Designing an antibody against a CobB/CobQ-like domain

A phenylalanine on a helix, with glutamates close by, marks this site on the CobB/CobQ-like glutamine amidotransferase domain-containing protein of an Actinomycetes bacterium. All structures and binding outcomes here are computer predictions rather than measurements.

Target: MIKLFSFEPYYFNNNGDQGNLEVVEFLLTEQGIRFKESVTIEDADFVLIGDASKAVMEEYSKQLGKLHKPIAARYKQGLPTLLVGSAYEFFAETLGLQYRQQTRESKFVTTQDGYFGYRNSDKTLPACFVKDAFVATSLFGPVLIKNPELLERIITGLSGKLNLPKTVIELIETIRSQNG

Starting antibody Fv: VH: DVQLQESGPSLVKPSQTLSLTCSVTGDSVTNDKWSWIRKFPGNRLEYMGYVLSNGGALYNPSLKSRISITRDTSKNQYYLDLNSVTTEDTATYYCANRAGNYWGQGTLVTVSA VL: DIVLTQSPATLSVTPGNSVSLSCRASQSLLLGVHWYQQKSHESPRLLIKAASILNSGIPSRFSGSGSGTDFTLSINSVETEDFGMYFCQQPFFLPRTFGGGTKLEIK

Structure prediction before any mutation:
């Protein structure tokens, strides 16, 4: 039984970040793999923390602060995790990253490692920071559907096998060609 | 086989709470996400929300202040409570699993003085 | 909220002919839409998952296609049992939303 954790999904859902979880759940279902929501981050096989407004980040800062240790442990082991936008920035030092303010980038990018998405960030952090199945990104929207390698890392980390249906692969390729 | 059945009143007065029960057989209510969906006169469907496998719920923001979806694991049931109803809440109410494979038969609830 | 616009509202067809039903989304969708059929006095029946995946037990005359914002349900050689309402539904963004429906009726 795979356990999934999403931190405050109504609030940490700028630009539809919870769609990443919906896609993971759909693919697990299509493979016949059962899953449940986890109450705690420590019990979770997959962790999602989406992007949130400045006001929401301030409101939840205490609760997010309690997650530094489990996030560090997940990063060390490369466990299935997705941190998006403000969550990435919040945990950046925990991941060993330093950054500064920069002029806001708001455009589609392809990183040196080939990750594609809409970057909207005023920080010097790498657009994607990846260790095995641990992913932190400033790329907006459901990044996993746009990047089959990232989706494969997370699904393999959860199920131990890679079985994306051919129709899903074709759809992802279509989405990338339209946005490229 | 999974089967869902709605039960509850067919008539509710304005300002009251509409309360429905969905009985689940063939699977545990803890093993899936379970939804309430309603169909208004004129064939418009609205996804009201769903209860998560851990007992939490996600609601359509248009209903957030009025809606509660809960479950009882010992009875293998989940519930809809919709507060402060008006005649605009008249609809056929369905329970379904979130994937949409299994639906109840639907129950018409009329909100009328 | 993501708005799904279905067209036409009503489609009249003679059994044996083929039809296509349109669903347009107000923004790009992830894996696309689900398609449901609802006949009179029945519950919705899931036909197609994620734009193009045929649900178990659904006849092969049903197929789905499309990506981004434009999706199509096709019924090859319509049978008399196919008449009823058809809804698209997006399952990947919160809140989940349905299209307004297309009524398929006998010509």
């Amino acid at each position: 039984m795979i356990k999934l954790f999403s931190f405050e999904p109504y609030y940490f859902n700028n630009n539809g970040d919870q769609g990443n979880l919906e896609v993971v759940e759909f693919l697990l279902t299509e493979q016949g793999i059962r899953f449940k929501e986890s109450v705690t981050i420590e019990d979770a096989d997959f962790v999602l923390i989406g992007d949130a407004s400045k006001a929401v980040m301030e409101e939840y800062s205490k609760q997010l602060g309690k997650l530094h240790k489990p996030i560090a442990a997940r990063y060390k082991q490369g466990l299935p995790t997705l941190l998006v936008g403000s969550a990435y920035e919040f945990f950046a030092e925990t991941l060993g990253l330093q950054y500064r303010q920069q002029t806001r980038e708001s455009k589609f990018v392809t990183t040196q490692d080939g990750y594609f998405g809409y970057r909207n960030s005023d920080k010097t952090l790498p657009a994607c920071f990846v260790k095995d199945a641990f992913v932190a990104t400033s790329l907006f929207g459901p990044v996993l559907i746009k990047n089959p390698e990232l989706l494969e890392r997370i699904i393999t980390g959860l199920s131990g096998k890679l079985n994306l249906p051919k129709t899903v692969i074709e759809l992802i390729e279509t989405i990338r060609s339209q946005n490229g | 086989d999974v089967q869902l059945q709605e039960s509850g009143p067919s008539l509710v007065k304005p300002s009251q709470t509409l309360s429905l029960t969905c009985s689940v057989t063939g699977d545990s209510v803890t093993n899936d996400k379970w939804s309430w969906i309603r169909k208004f006169p004129g064939n418009r469907l609205e996804y009201m929300g769903y209860v998560l496998s851990n007992g939490g719920a996600l609601y359509n923001p248009s209903l957030k202040s009025r809606i509660s979806i809960t479950r009882d694991t010992s009875k293998n049931q989940y519930y809809l409570d919709l507060n402060s109803v008006t005649t605009e809440d008249t609809a056929t109410y369905y329970c379904a699993n979130r994937a949409g494979n299994y639906w109840g038969q639907g129950t018409l609830v009329t909100v009328s003085a | 909220d993501i708005v799904l616009t279905q067209s036409p509202a009503t489609l009249s067809v003679t059994p044996g002919n083929s039809v296509s039903l349109s669903c347009r989304a107000s923004q790009s969708l992830l894996l696309g839409v689900h398609w449901y059929q609802q006949k009179s006095h029945e519950s919705p029946r899931l036909l197609i998952k994620a734009a193009s995946i045929l649900n178990s037990g659904i006849p092969s005359r049903f197929s789905g296609s499309g990506s981004g914002t434009d999706f199509t349900l096709s019924i090859n050689s319509v049978e008399t049992e196919d008449f009823g309402m058809y809804f698209c539904q997006q399952p990947f963004f919160l809140p989940r939303t349905f299209g307004g429906g297309t009524k398929l009726e006998i010509k």

The prefixes H: and L: denote the antibody's heavy and light chains, each numbered sequentially, and unprefixed residues belong to the target. At the start, the heavy chain faces the acidic E22, E25 and E37, while the light chain covers the hydrophobic V23, F26 and I145. Each design is made from, and compared with, the working design, the best one so far.

Design 1. Up, down or flat: predicted binding after L to R at position H:52, in CDR-H2? Result: up. Leucine rests against E37, whereas arginine forms a salt bridge with it and also reaches P9. H:N54 gains a hydrogen bond to the S38 backbone, though H:Y50 loses one to E22 and H:S53 one to E37. A greasy leucine is probably a poor neighbor for this glutamate. This becomes the working design.

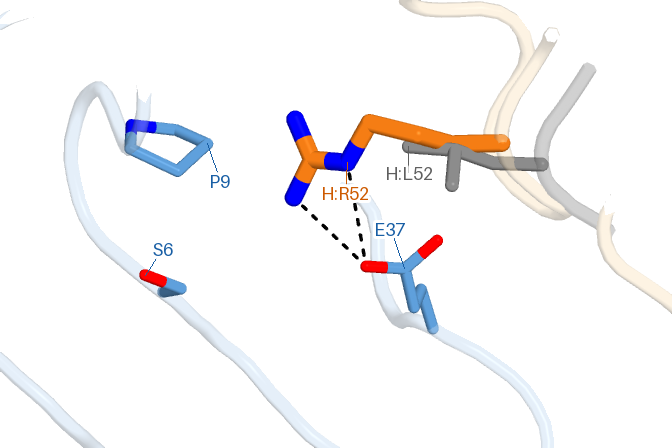
L to R at position H:52 near S6, P9 and E37, with the old side chain gray, the new one orange and target residues blue. Here and below, any dashes link polar atoms that lie close in one sampled model; some don't hold up in repeat predictions, and the text doesn't count them.

Design 2. True or false: L to E at position L:30, in CDR-L1, lowers predicted affinity. Result: true. Leucine touches G19, V23, P142 and I145. Glutamate keeps only I145 of these, reaching I175 and forming a salt bridge with K146. That bridge apparently cannot repay the cost of placing a charge among nonpolar residues. The mutation is dropped.

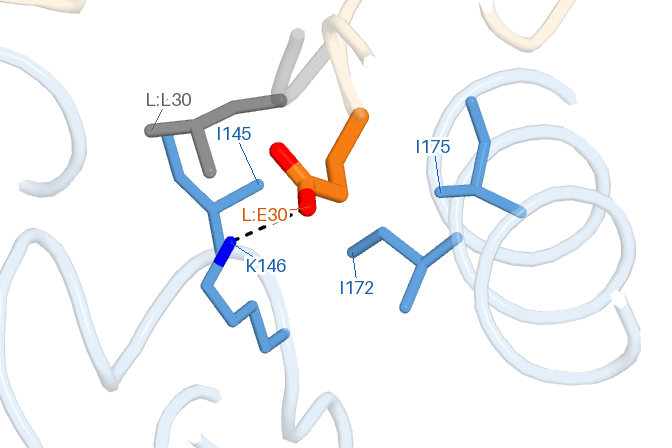
L to E at position L:30 near I145, K146 and I175, with the old binder overlaid on the new pose.

Design 3. Might L to F at the adjacent position L:31 be expected to weaken binding? Result: yes, poorer binding is expected. Leucine sits against V23, F26, I145 and L171. The ring keeps V23 but trades the others for L27, L151, V168, I172 and I175, while L:L30 loses G19 and V23. In this loop, the extra bulk may unsettle its neighbor. Leucine stays.

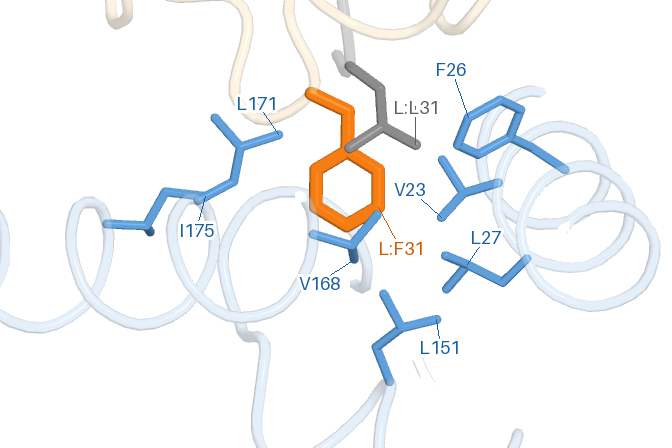
L to F at position L:31 among V23, F26, L27, L151 and I175.

Design 4. Does R to G at position H:52 send predicted binding up, down or nowhere? Result: it stays about flat. Glycine gives up the salt bridge and the P9 contact, and only grazes E37. The bridge therefore looks dispensable, and the earlier gain may owe much to removing leucine. The working design keeps arginine.

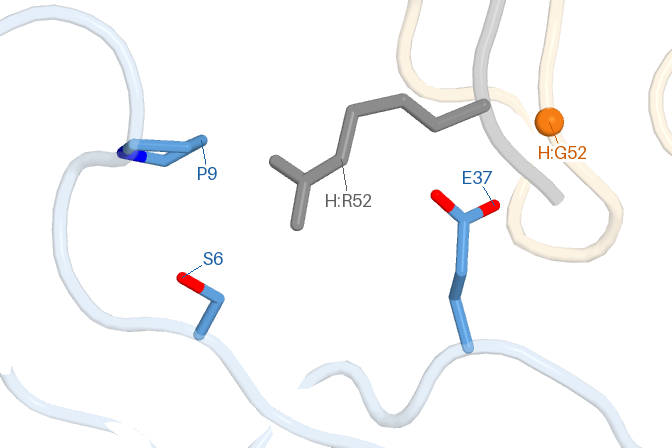
R to G at position H:52 near S6, P9 and E37.

Design 5. True or false: G to S at position L:32, in CDR-L1, is predicted to loosen binding. Result: true, and by a wide margin. Glycine has no lasting target contact, and serine merely brushes I145. Meanwhile L:L30 loses G19, and CDR-H2 loses contacts with K36 and S38. The loop may need glycine's small size or backbone freedom, so it remains.

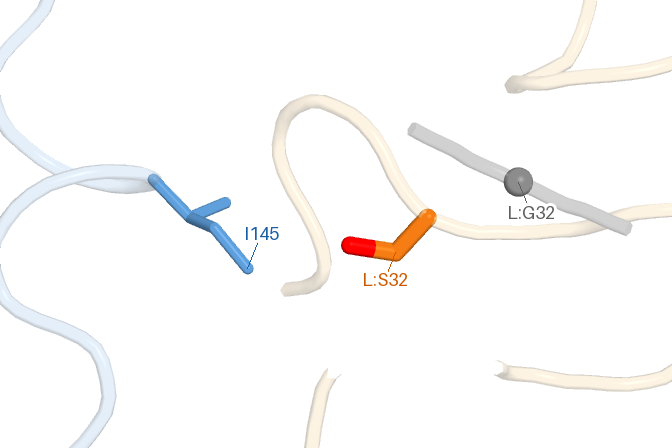
G to S at position L:32 near I145.

Design 6. Should we expect poorer binding from L to I at position L:31? Result: yes, far poorer. Where leucine nestles among V23, F26, I145 and L171, the isoleucine variant yields no reliable binding arrangement, so there are no new contacts to read. Branching next to the backbone may fit this loop badly. The mutation is discarded.

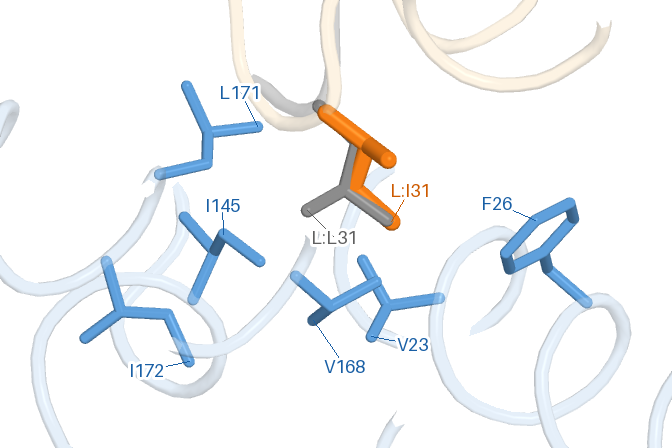
L to I at position L:31 near V23, F26, I145 and L171.

Design 7. Up, down or flat: modelled binding after T to S at position H:30, N to H at H:54 and R to I at H:98? Result: down. Position H:30 skims K36 either way. Histidine at H:54 keeps E37 and adds V39 but loses the hydrogen bond to S38. Isoleucine at H:98, in CDR-H3, abandons salt bridges with E22 and E25 and finds no replacement. Losing a polar partner for those acids is a plausible cause, though no mutation is isolated. None is kept.

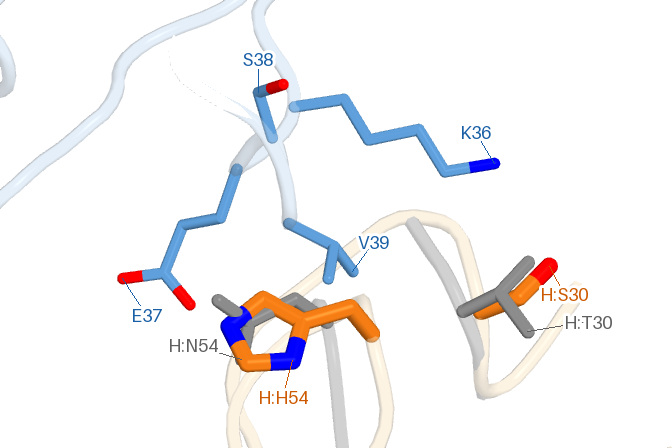
N to H at position H:54 and T to S at H:30, near K36, E37, S38 and V39.

Design 8. True or false: computed affinity falls with Y to W at position H:50, S to G at H:53 and F to M at L:93. Result: true. Either ring at H:50 only brushes E22. Glycine at H:53 loses serine's K36 contact and backbone hydrogen bonding with E37, and H:K33 also lets go of E37. Methionine, in CDR-L3, keeps P142 and exchanges G16 for I145. The weaker hold on the E37 strand may be responsible. All three are set aside.

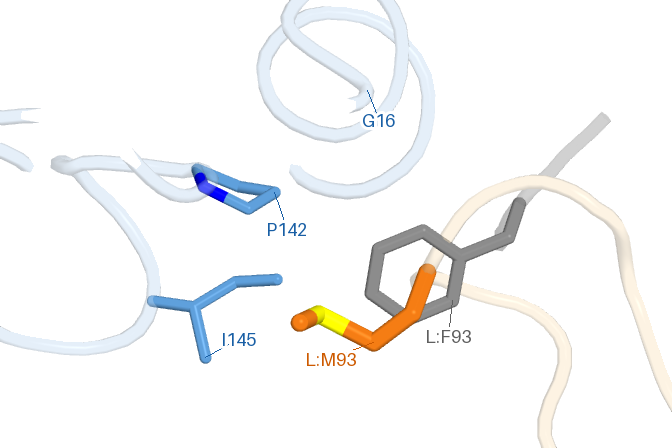
F to M at position L:93 near G16, P142 and I145.

Design 9. Might K to R at position L:49, P to E at L:91 and F to E at L:93 be expected to impair binding? Result: yes, severely. Arginine at framework position L:49 preserves the E30 salt bridge but loses F26. Position L:91 remains in marginal contact, while glutamate at L:93 keeps P142, leaves G16 and pairs with K146. The antibody shifts, and H:K33 loses E37. Added negative charge near E22 may contribute. The working design stands.

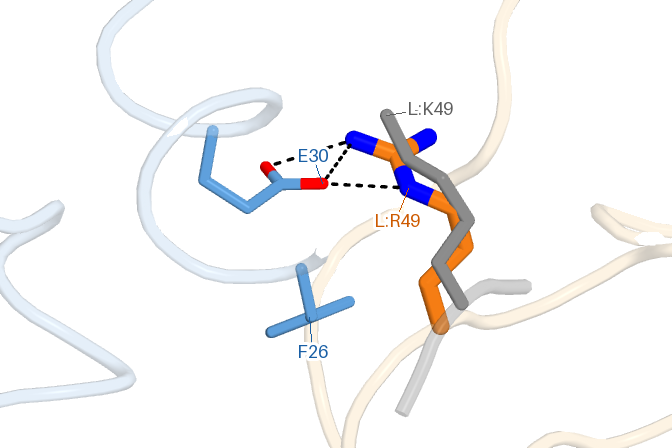
K to R at position L:49 near F26 and E30.

Design 10. Up, down or flat: predicted binding after S to G at position H:53, L to V at L:30 and F to L at L:93? Result: far down. Glycine loses the hold on K36 and E37, valine retains only I145, and leucine swaps G16 for I145 beside P142. L:L31 also slips off F26. Both chains seem to loosen, with no single culprit identifiable. The set is rejected.

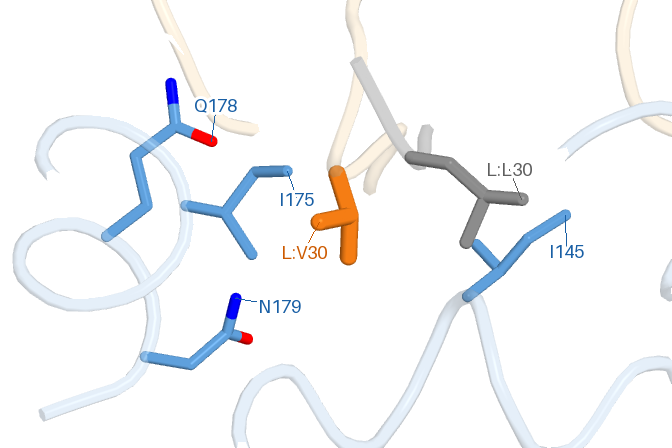
L to V at position L:30 near I145, I175 and Q178, with the old binder overlaid on the new pose.

Design 11. True or false: N to K at position H:54, K to R at L:49 and F to K at L:92 reduce predicted affinity. Result: true, sharply. The original residues engage E37 and S38, F26 and E30, and E22, V23 and F26, respectively. The variant has no dependable modelled arrangement. Replacing the L:92 ring with a charge beside V23 and F26 is one suspect. Nothing is carried forward.

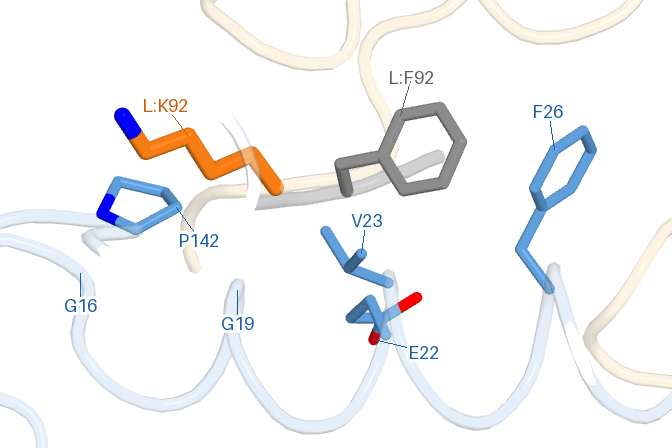
F to K at position L:92 near E22, V23 and F26.

Design 12. Would R to H at position H:52 be expected to bind more poorly? Result: yes, weaker binding is expected. Histidine replaces the E37 salt bridge with a hydrogen bond and misses P9, while neighboring residues lose K36 and S38. Since glycine does without the bridge, the rigid ring may instead be disturbing the loop. Arginine stays.

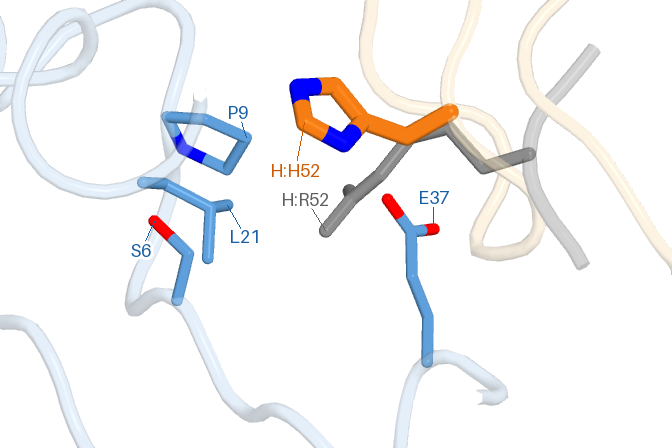
R to H at position H:52 near P9, L21 and E37.

Design 13. Up, down or flat: computed binding after R to H at position H:98? Result: up. Salt bridges with E22 and E25 give way to a hydrogen bond with E22. H:K33 switches a salt bridge from E37 to E22, and H:K64 gains a hydrogen bond to Y11. A compact polar residue may fit better here, although the contacts alone do not explain the gain. This is now the working design.

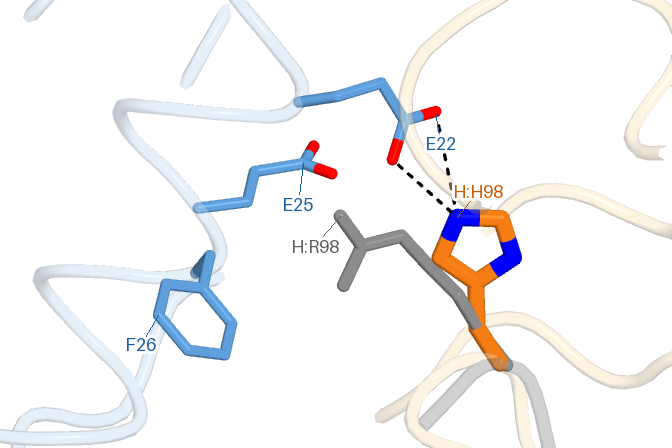
R to H at position H:98 near E22, E25 and F26.

Design 14. True or false: L to G at position L:30, L to F at L:31 and L to P at L:94 weaken predicted binding. Result: false; it is predicted to tighten. Glycine gives up leucine's hydrophobic contacts, but its backbone hydrogen-bonds to Q178, as does L:S28. Phenylalanine now keeps V23, F26, I145 and L171 while adding L27, L151 and I175. Proline lies against G16 and G19, where leucine only grazed P9 and N13. H:K33 returns from E22 to E37. Glycine may make room for the ring that fared worse in design 3, but the credit belongs to the combination. All three join the working design.

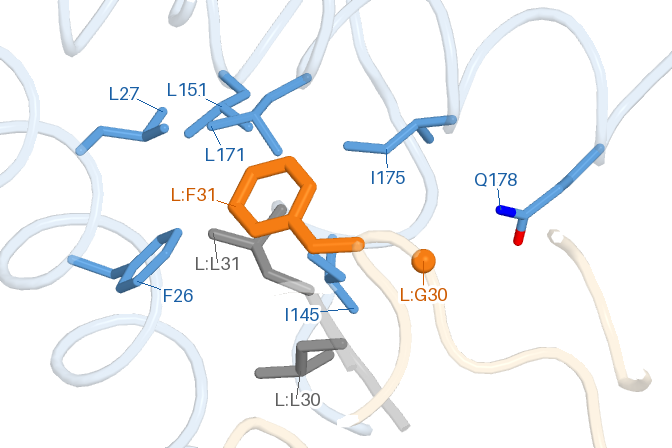
L to F at position L:31 and L to G at L:30, near F26, L27, I145, L151 and Q178.

Design 15. Might R to H at position H:52, G to E at L:30 and F to Y at L:92 be expected to hurt binding? Result: yes, greatly. Histidine again reduces the E37 salt bridge to a hydrogen bond. Glutamate meets I145, I175 and K146, but both hydrogen bonds to Q178 disappear and L:F31 loses L27. Tyrosine keeps the contacts with E22, V23 and F26. Histidine and glutamate each fared worse at these positions before, making them the likelier causes. None is adopted.

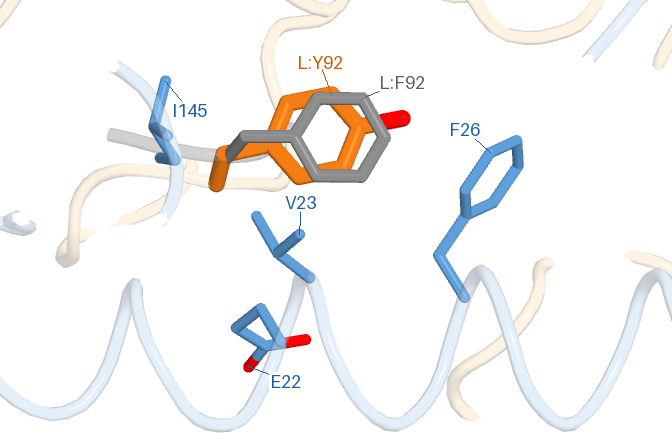
F to Y at position L:92 near E22, V23, F26 and I145.

The best overall is design 14, predicted to bind far better than the start, with a confidently modelled interface. It carries the new residues H:R52, H:H98, L:G30, L:F31 and L:P94.

Final antibody Fv: VH: DVQLQESGPSLVKPSQTLSLTCSVTGDSVTNDKWSWIRKFPGNRLEYMGYVRSNGGALYNPSLKSRISITRDTSKNQYYLDLNSVTTEDTATYYCANHAGNYWGQGTLVTVSA VL: DIVLTQSPATLSVTPGNSVSLSCRASQSLGFGVHWYQQKSHESPRLLIKAASILNSGIPSRFSGSGSGTDFTLSINSVETEDFGMYFCQQPFFPPRTFGGGTKLEIK

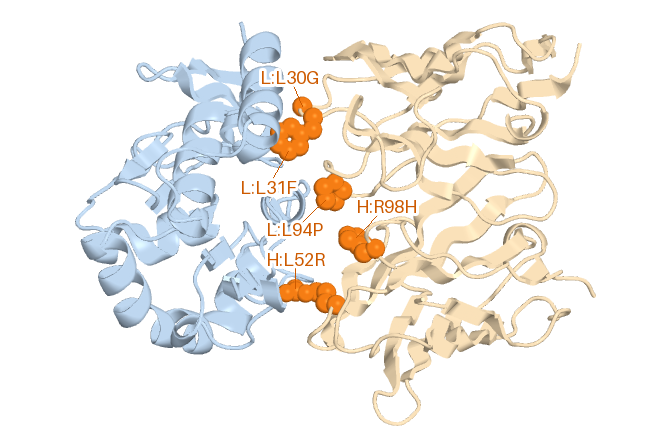
The final complex, with the target pale blue, the binder pale orange and side chains that differ from the start as orange spheres.

What does this target want? The predictions favor hydrophobic cover around V23, F26 and I145, supplied by rings at L:31, L:92 and L:93. Phenylalanine at L:31 is favored in the company of L:G30 and L:P94, with glycine retained at L:32. L:K49 suits the boundary, lying against F26 while pairing with E30.

For the acidic side, the predictions favor polar or basic partners: H:H98 and L:R96 for E22, and H:K33 for E25 and E37. Arginine or glycine serves at H:52. They disfavor leucine or histidine there, isoleucine at L:31, serine at L:32 and glutamate at L:30. Combinations that remove H:S53 or put charge at L:92 or L:93 also fare worse, and no design that adds a salt bridge to K146 improves predicted binding.